Substitutions in an antibody Fv directed at ATG27

The target was autophagy-related protein 27 (ATG27) from the yeast Vanderwaltozyma polyspora, possibly a single domain of it. The site combined its polar, positively charged N-terminal stretch with a neighbouring patch of acidic and hydrophobic residues.

Target sequence: LKCANNRVLRKYHIDKHSAKKSVARDTPPSKTTEKWYVNPCEEHPADDIYDGCDKSDDICGIVMVDLPVFNKDPFVIKRIEATDMASFTATEESNALVLRYTGISWGQNMVAANIRYFCDKNSNEDEITSSIWANNDISIIIKGPSGCKK

Starting Fv: VH: QVQLVQSGAEVKKPGSSVKVSCKASGYTFTDYWMNWVRQAPGQGLEWIGIIYPGDSDTRYNAKFQGRVTITVDKSTTTAYMELSSLRSEDTAVYFCARLEFEGYYEAFDIWGQGTTVTVSS VL: DIQMTQSPSSLSASVGDRVTITCKASQSIRSYLNWYQQKPGKAPKFLIYKASSLQSGVPDRFSGSGSGTDFTLTISSLQPEDFATYFCQQYYSYPYTFGQGTKLEIK

Modelled complex:
């Protein structure tokens, strides 16, 4: 009941939505693909979640490198999963619902994730509009119904 | 200090109603869900329902739907549970319990002392 | 509703013993399980949240483990104050449900 009873999350439509996005970046001589899945409440898991993600993940991020000039298959260089083993908090900023995840291990480093939801009352779906790395922190912006108060 | 103090024992006839009170102190009453849980003699614990005092959002165990009403009075920081159409199997100790939660955890961290309700002919 | 089934229903043990109590859920509840201790005439006391995390002030002889459907509570060296009834409780979905309890008695 992590979303239904949470003092902040219970006020939002977040319990009915998930979001996923694949983002390609040109990093010559390679191409980098980031695949993101965000489902902080256990409802509406995506049917076609990315290979290496689990439908019970709150956040799954996969970063792949493709070296087509060298005829190599794409390979994963970074994988992030936030599950019920992580810590998270939900807060409100003036125009956003903010989820912060901590305690995500990757090698010897700890990774933090910040998910910002902005309300878009004209959309039936959550859309990941930004994913930005800063050191070991990932910031993800989502626009859609989840950021709208009930 | 945080505490929940409940009303005293009740003896009731079948078919009547009982209303148990739970006075909260030592914390911000409107920031925590309040629950009602009962325990029949020699039995386990049974969850009755929950209310968020801040906006009176209320949910019930389906077994009690239609017979139970959970309410709050914010001015007295008191929660109430009323159970109607009493039967002998409703004989139990009734507890109020505060729900603490953070992230992935939620638990009944503070309990009232219990109110014994006896239903007999 | 998610049924929680504890084993054993009662257990006799001596001070210093290691005891294990099990709790089984009728469907996966991930790690959304609490453990409570209850002494006669008293309200339950919260011990463990999220299957394995000890509440502040709980002695480290208590430990919890498990995920999915199968969970255990272990007391590594039983003390006189540990004789009580123990309940598991799931918080994965409404209604909250409790195991029927395991009564731990002095041998």
């Amino acid at each position: 009941l992590k979303c239904a009873n949470n003092r902040v999350l219970r006020k939002y439509h977040i319990d009915k939505h998930s979001a996923k996005k694949s983002v390609a970046r040109d990093t010559p001589p390679s191409k980098t693909t980031e695949k993101w899945y965000v489902n902080p409440c256990e409802e509406h898991p995506a049917d076609d979640i990315y290979d290496g993600c689990d439908k019970s993940d709150d956040i799954c991020g996969i970063v792949m490198v493709d070296l087509p000039v060298f005829n190599k298959d794409p390979f994963v260089i970074k994988r992030i999963e936030a599950t019920d083993m992580a810590s998270f908090t939900a807060t409100e900023e003036s125009n956003a619902l903010v989820l912060r995840y901590t305690g995500i291990s990757w090698g010897q480093n700890m990774v933090a994730a910040n998910i910002r939801y902005f309300c878009d009352k004209n959309s039936n779906e959550d859309e990941i509009t930004s994913s930005i790395w800063a050191n070991n922190d990932i910031s993800i912006i989502i626009k859609g119904p989840s950021g709208c108060k009930k | 200090q945080v505490q929940l103090v409940q009303s005293g024992a009740e003896v009731k006839k079948p078919g009547s109603s009982v209303k148990v009170s739970c006075k909260a102190s030592g914390y911000t009453f409107t920031d925590y869900w309040m629950n009602w849980v009962r325990q029949a003699p020699g039995q386990g614990l049974e969850w009755i329902g929950i209310i968020y005092p801040g906006d009176s959002d209320t949910r019930y165990n389906a077994k009690f739907q239609g017979r139970v009403t959970i309410t709050v009075d914010k001015s007295t920081t008191t929660a109430y549970m009323e159970l109607s159409s009493l039967r002998s199997e409703d004989t139990a100790v009734y507890f109020c319990a505060r729900l603490e939660f953070e992230g992935y955890y939620e638990a009944f961290d503070i309990w009232g002392q219990g109110t014994t309700v006896t239903v007999s002919s | 509703d998610i049924q929680m089934t504890q084993s054993p229903s009662s257990l006799s043990a001596s001070v210093g013993d290691r005891v294990t109590i099990t709790c089984k859920a009728s469907q996966s509840i991930r790690s959304y399980l609490n453990w409570y201790q209850q002494k006669p005439g008293k309200a339950p006391k919260f011990l463990i949240y999220k299957a394995s995390s000890l509440q502040s002030g709980v002695p480290d002889r208590f430990s919890g483990s498990g995920s999915g459907t199968d969970f255990t509570l272990t007391i590594s060296s039983l003390q006189p104050e540990d004789f009580a009834t123990y309940f598991c409780q799931q918080y994965y979905s409404y209604p909250y449900t409790f195991g029927q309890g395991t009564k731990l008695e002095i041998k």

All structures were computed, and every statement about binding rests on a prediction rather than a measurement. Numbering is sequential along each chain and follows no antibody scheme. Binder residues are marked heavy or light, and unmarked residues belong to the target.

At the start, heavy D55 and D57 formed salt bridges with target R10, and heavy E100 with target R7. Heavy Y104, in CDR-H3, lay against the mixed patch, while CDR-L3 met target L1 and N5.

Round 1. Heavy D31->W replaced a CDR-H1 residue with a backbone hydrogen bond to target R7. Predicted binding was probably reduced, and the starting design was retained. That bond, which needs no particular side chain, survived, but light S31 and Y91 lost backbone bonds to the target. The indole apparently added bulk without finding a partner.

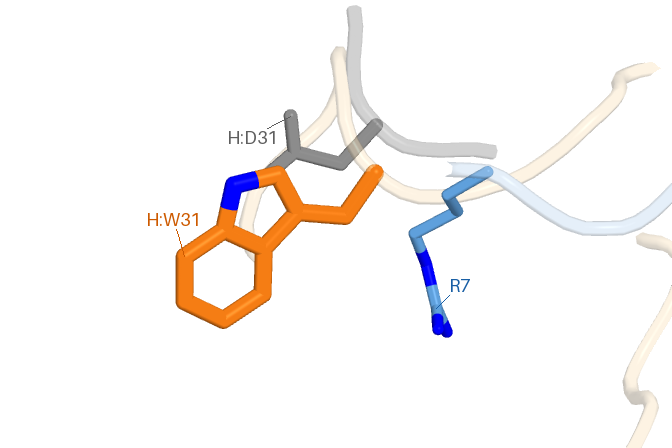
Heavy D31->W beside target R7, with the old side chain in gray, the new one in orange and the target in blue. Here and below, any dashes link polar atoms that lie close in one sampled model; a bond that most other predictions lack is treated as absent in the text.

Round 2. Heavy E100->T + Y104->W + Y105->T altered the salt bridge to R7, the ring packed against K2, D58, T83, D84, A86 and F88, and a tyrosine without lasting target contact. The variant was expected to be a far weaker binder and was discarded. Its new residues could not be placed reliably, so the cause remained unresolved.

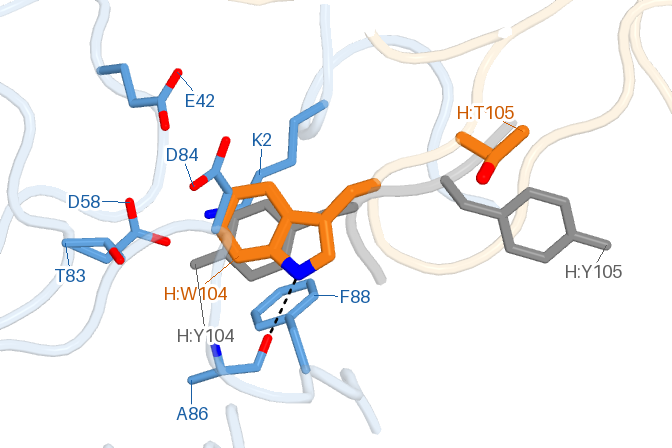
Heavy Y104->W + Y105->T, with target residues including K2, D58, D84 and F88.

Round 3. Heavy F101->W + Y104->F + Y105->T changed the same two tyrosines and enlarged a ring that rested on N5 and N6. This was predicted to weaken binding greatly, leaving the starting design in place. The modelled arrangement was too uncertain to implicate any one substitution.

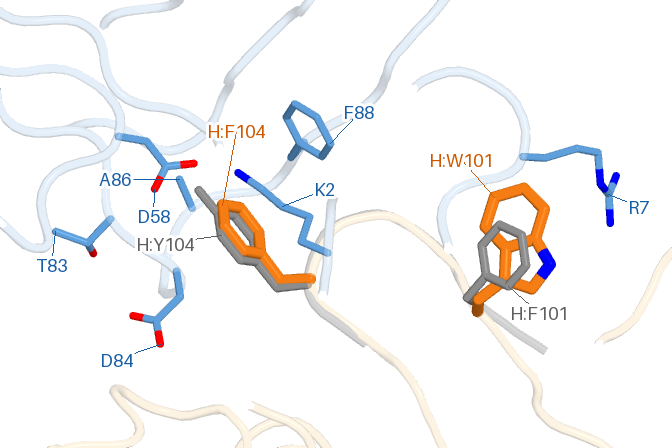
Heavy F101->W + Y104->F, with target residues including R7, D58 and F88.

Round 4. Heavy F101->I exchanged the ring on N5 and N6 for a branched aliphatic side chain. Predicted binding was improved, and this became the best design so far. The isoleucine stayed against N5 and gained a backbone hydrogen bond to R7, which heavy Y52 now also touched, although light Y32 lost its bond to E42. A smaller side chain may have let the loop settle closer to R7.

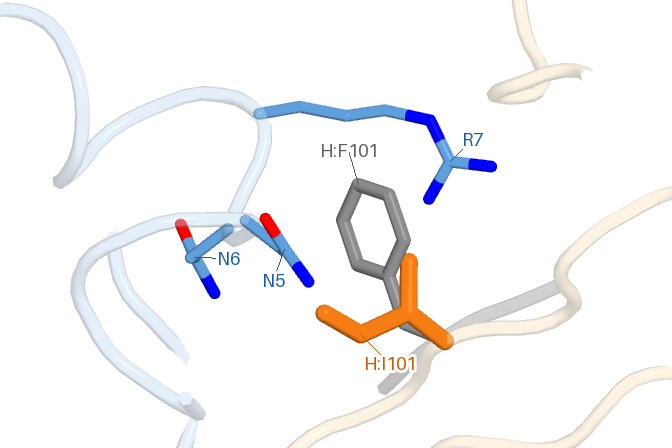
Heavy F101->I with target N5, N6 and R7.

Round 5. In CDR-L1, light R30->N + Y32->K replaced an arginine that paired with E42 and contacted S56, and a tyrosine that grazed L1, K2, E42 and D84. The pair was expected to hurt and was not kept. The lysine took over the salt bridge to E42 and the asparagine hydrogen-bonded there, but the S56 contacts disappeared and heavy Y104 lost D58. Relocating the positive charge apparently could not replace the arginine's wider reach.

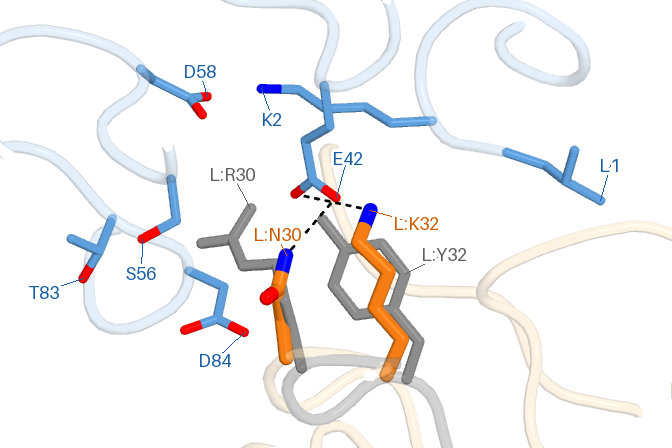
Light R30->N + Y32->K, with target residues including E42, S56, D58 and D84.

Round 6. Heavy I101->F + Y104->F reversed the isoleucine at N5 and R7 and removed the hydroxyl from a tyrosine bonded to D58 and the T83 backbone. Predicted binding was essentially unchanged, so the round 4 design stood. Heavy F101 lay against N6 and R7, heavy F104 kept the tyrosine's packing and added target Y101, and light R30 gained a salt bridge to D84. These gains may have offset the lost hydrogen bonds.

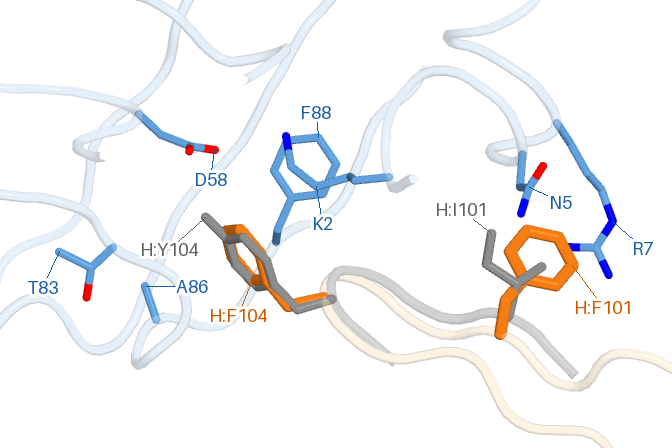
Heavy I101->F + Y104->F, with target residues including N5, R7, D58 and T83.

Round 7. Heavy Y52->W + I101->F + Y104->W enlarged the side chains facing R7 and R10, N5, and the patch around F88, respectively. The combination was predicted to strengthen binding slightly and was carried forward. Heavy W52 rested on R10 and heavy F101 on N5. Heavy W104 reached target Y101 and hydrogen-bonded to the A86 backbone, while light R30 paired with D84. An indole offers a broad face and a hydrogen-bond donor, which plausibly suited the mixed patch, though its contribution was not isolated.

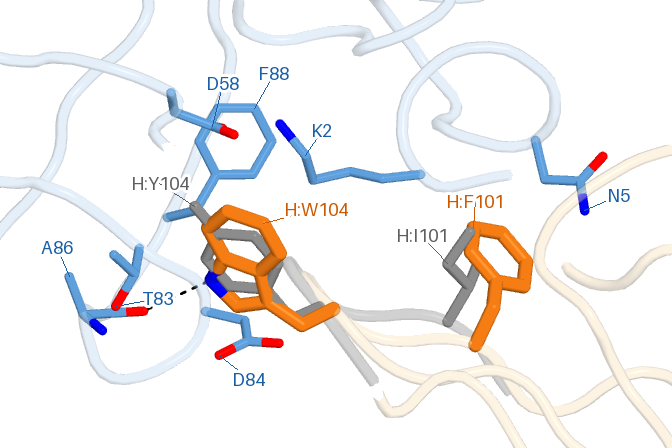
Heavy I101->F + Y104->W, with target residues including N5, D58, A86 and F88.

Round 8. Heavy E102->S + Y105->T shortened two CDR-H3 side chains, neither in consistent contact with the target. Predicted binding was sharply reduced, and the variant was dropped. Neither new residue had a dependable position, so an effect on loop shape could only be conjectured.

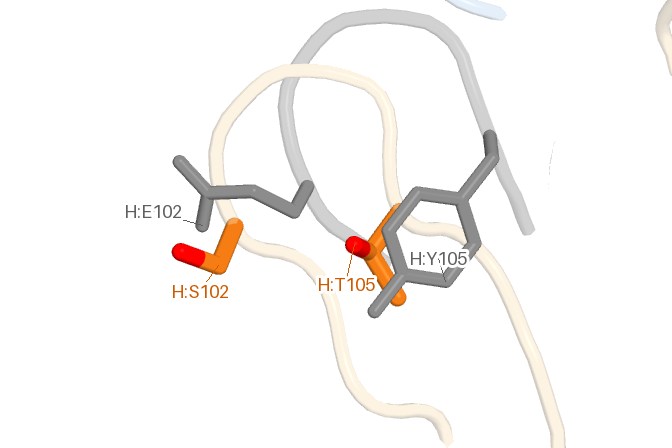
Heavy E102->S + Y105->T, with no target residue near enough to draw.

Round 9. Heavy W33->Y + W52->Y + F101->E were combined with light Y92->V + Y94->M. The original heavy residues covered N5 and R10, light Y92 brushed L1 and E42, and light Y94 touched L1 and hydrogen-bonded to N5. The result was expected to be a weaker binder and was set aside. Heavy E101 gained a salt bridge to R7 and heavy Y33 a bond to R10. However, the bonds from heavy W33 and light Y94 to N5 were gone, as was the salt bridge from light R30 to E42. The new polar contacts seemingly did not repay these losses.

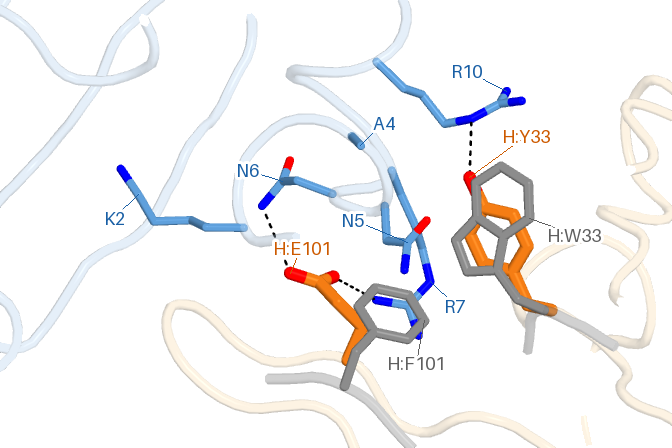
Heavy W33->Y + F101->E, with target residues including N5, N6, R7 and R10.

Round 10. Heavy E102->Q + Y105->T removed a charge and a ring from positions with no persistent target partner. This was expected to hurt badly, and the round 7 design remained. The replacements made no lasting contacts either, so contacts did not explain the result.

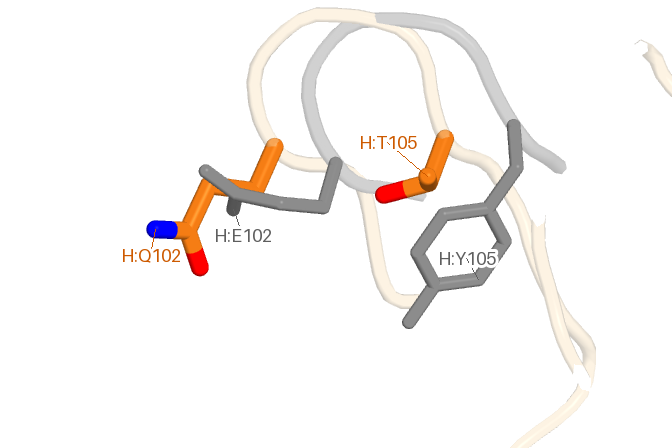
Heavy E102->Q + Y105->T, with no target residue within drawing distance.

Round 11. Heavy I50->Q + F101->I + Y105->T + A107->Y + I110->Y changed a residue that skimmed N5, the ring resting on N5, and three residues lacking stable target contact. The set was expected to help and became the best design so far. Heavy I101 touched both N5 and N6, heavy Q50 still only skimmed N5, and the other three gained no lasting partner. Heavy W33 lost R10, and light R30 lost S56. The isoleucine echoed round 4, but the accompanying substitutions may also have reshaped CDR-H3 and accommodated the threonine.

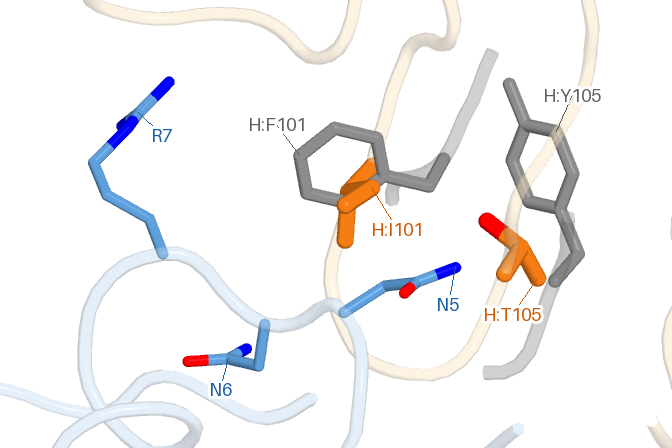
Heavy F101->I + Y105->T with target N5, N6 and R7.

Round 12. Heavy W33->L + light K50->H replaced an indole that lay on N5 and bonded to its backbone, and a lysine that touched M85. Predicted binding was about the same, and neither was adopted. The leucine kept the packing without the bond, while the histidine bonded to D84 as light R30 and Y32 lost their polar links to it. Gains and losses appeared to balance.

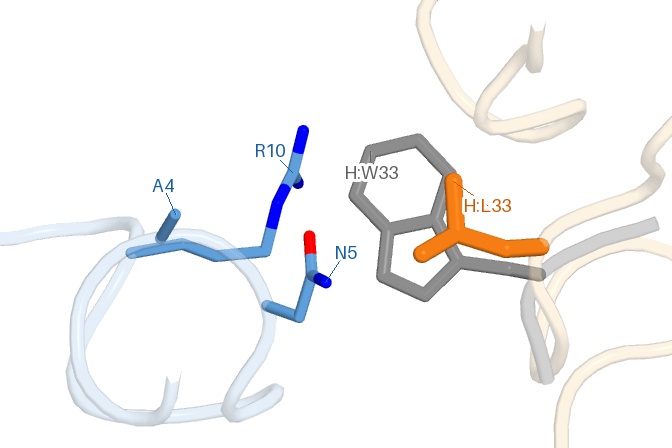
Heavy W33->L with target A4, N5 and R10.

Round 13. Heavy I101->V trimmed one carbon from the side chain against N5 and N6. It was expected to make little difference, and isoleucine was retained. Valine touched only N5, suggesting that the N6 contact contributed little.

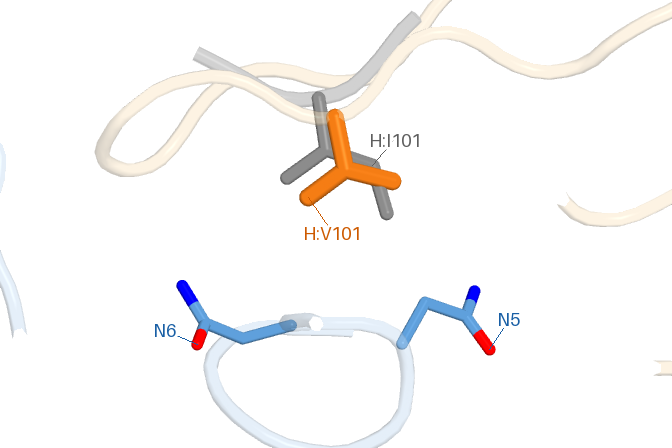
Heavy I101->V with target N5 and N6.

Round 14. Light S53->T + Q55->E altered two CDR-L2 residues that had no regular contact with the target. Predicted binding was effectively unchanged, and the pair was not carried forward. Neither replacement engaged the target, which probably explained the tolerance, although some contacts shifted elsewhere.

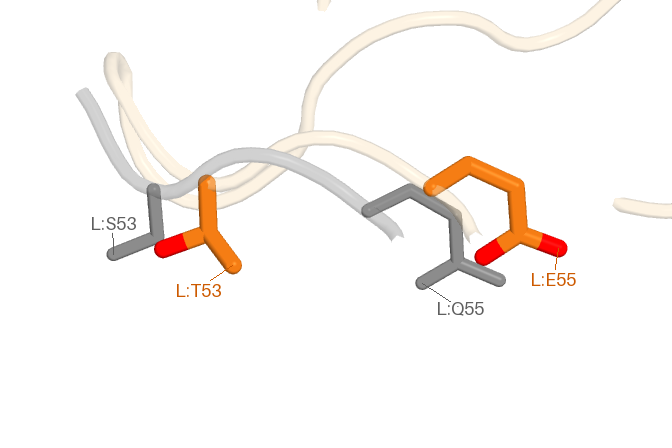
Light S53->T + Q55->E, with no target residue close enough to show.

The best design overall came from round 11 and carried heavy I50->Q + Y52->W + F101->I + Y104->W + Y105->T + A107->Y + I110->Y, with the light chain unaltered. It was expected to be a far stronger binder than the start, and its interface was modelled with moderate confidence.

Final Fv: VH: QVQLVQSGAEVKKPGSSVKVSCKASGYTFTDYWMNWVRQAPGQGLEWIGQIWPGDSDTRYNAKFQGRVTITVDKSTTTAYMELSSLRSEDTAVYFCARLEIEGWTEYFDYWGQGTTVTVSS VL: DIQMTQSPSSLSASVGDRVTITCKASQSIRSYLNWYQQKPGKAPKFLIYKASSLQSGVPDRFSGSGSGTDFTLTISSLQPEDFATYFCQQYYSYPYTFGQGTKLEIK

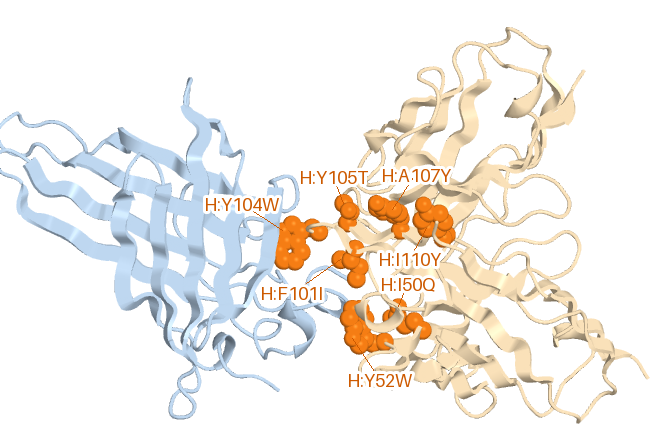
The final complex, with the target in pale blue, the binder in pale orange and side chains that differ from the start as orange spheres.

The predictions favored a large aromatic at heavy 104, where the final tryptophan lay against K2, C3, L9, D84, F88 and Y101 of the target and hydrogen-bonded to D58. At heavy 101 they favored a compact, branched hydrophobic side chain against N5, with isoleucine and valine about equal and phenylalanine workable. Target R10 was held by an aromatic at heavy 52 and by heavy D55 and D57, although those acids were never varied. Light R30 paired with target E42 and D84, while light Y94 and Y96 supplied rings for target L1 and hydrogen bonds for N5.

The predictions argued against replacing light R30 and Y32 together, and against trading several aromatics around target L1 and N5 for smaller or charged residues. They also called for caution at CDR-H3 positions without target contact: heavy Y105->T appeared in every large predicted loss yet also in the final design, so its effect probably depended on the surrounding loop.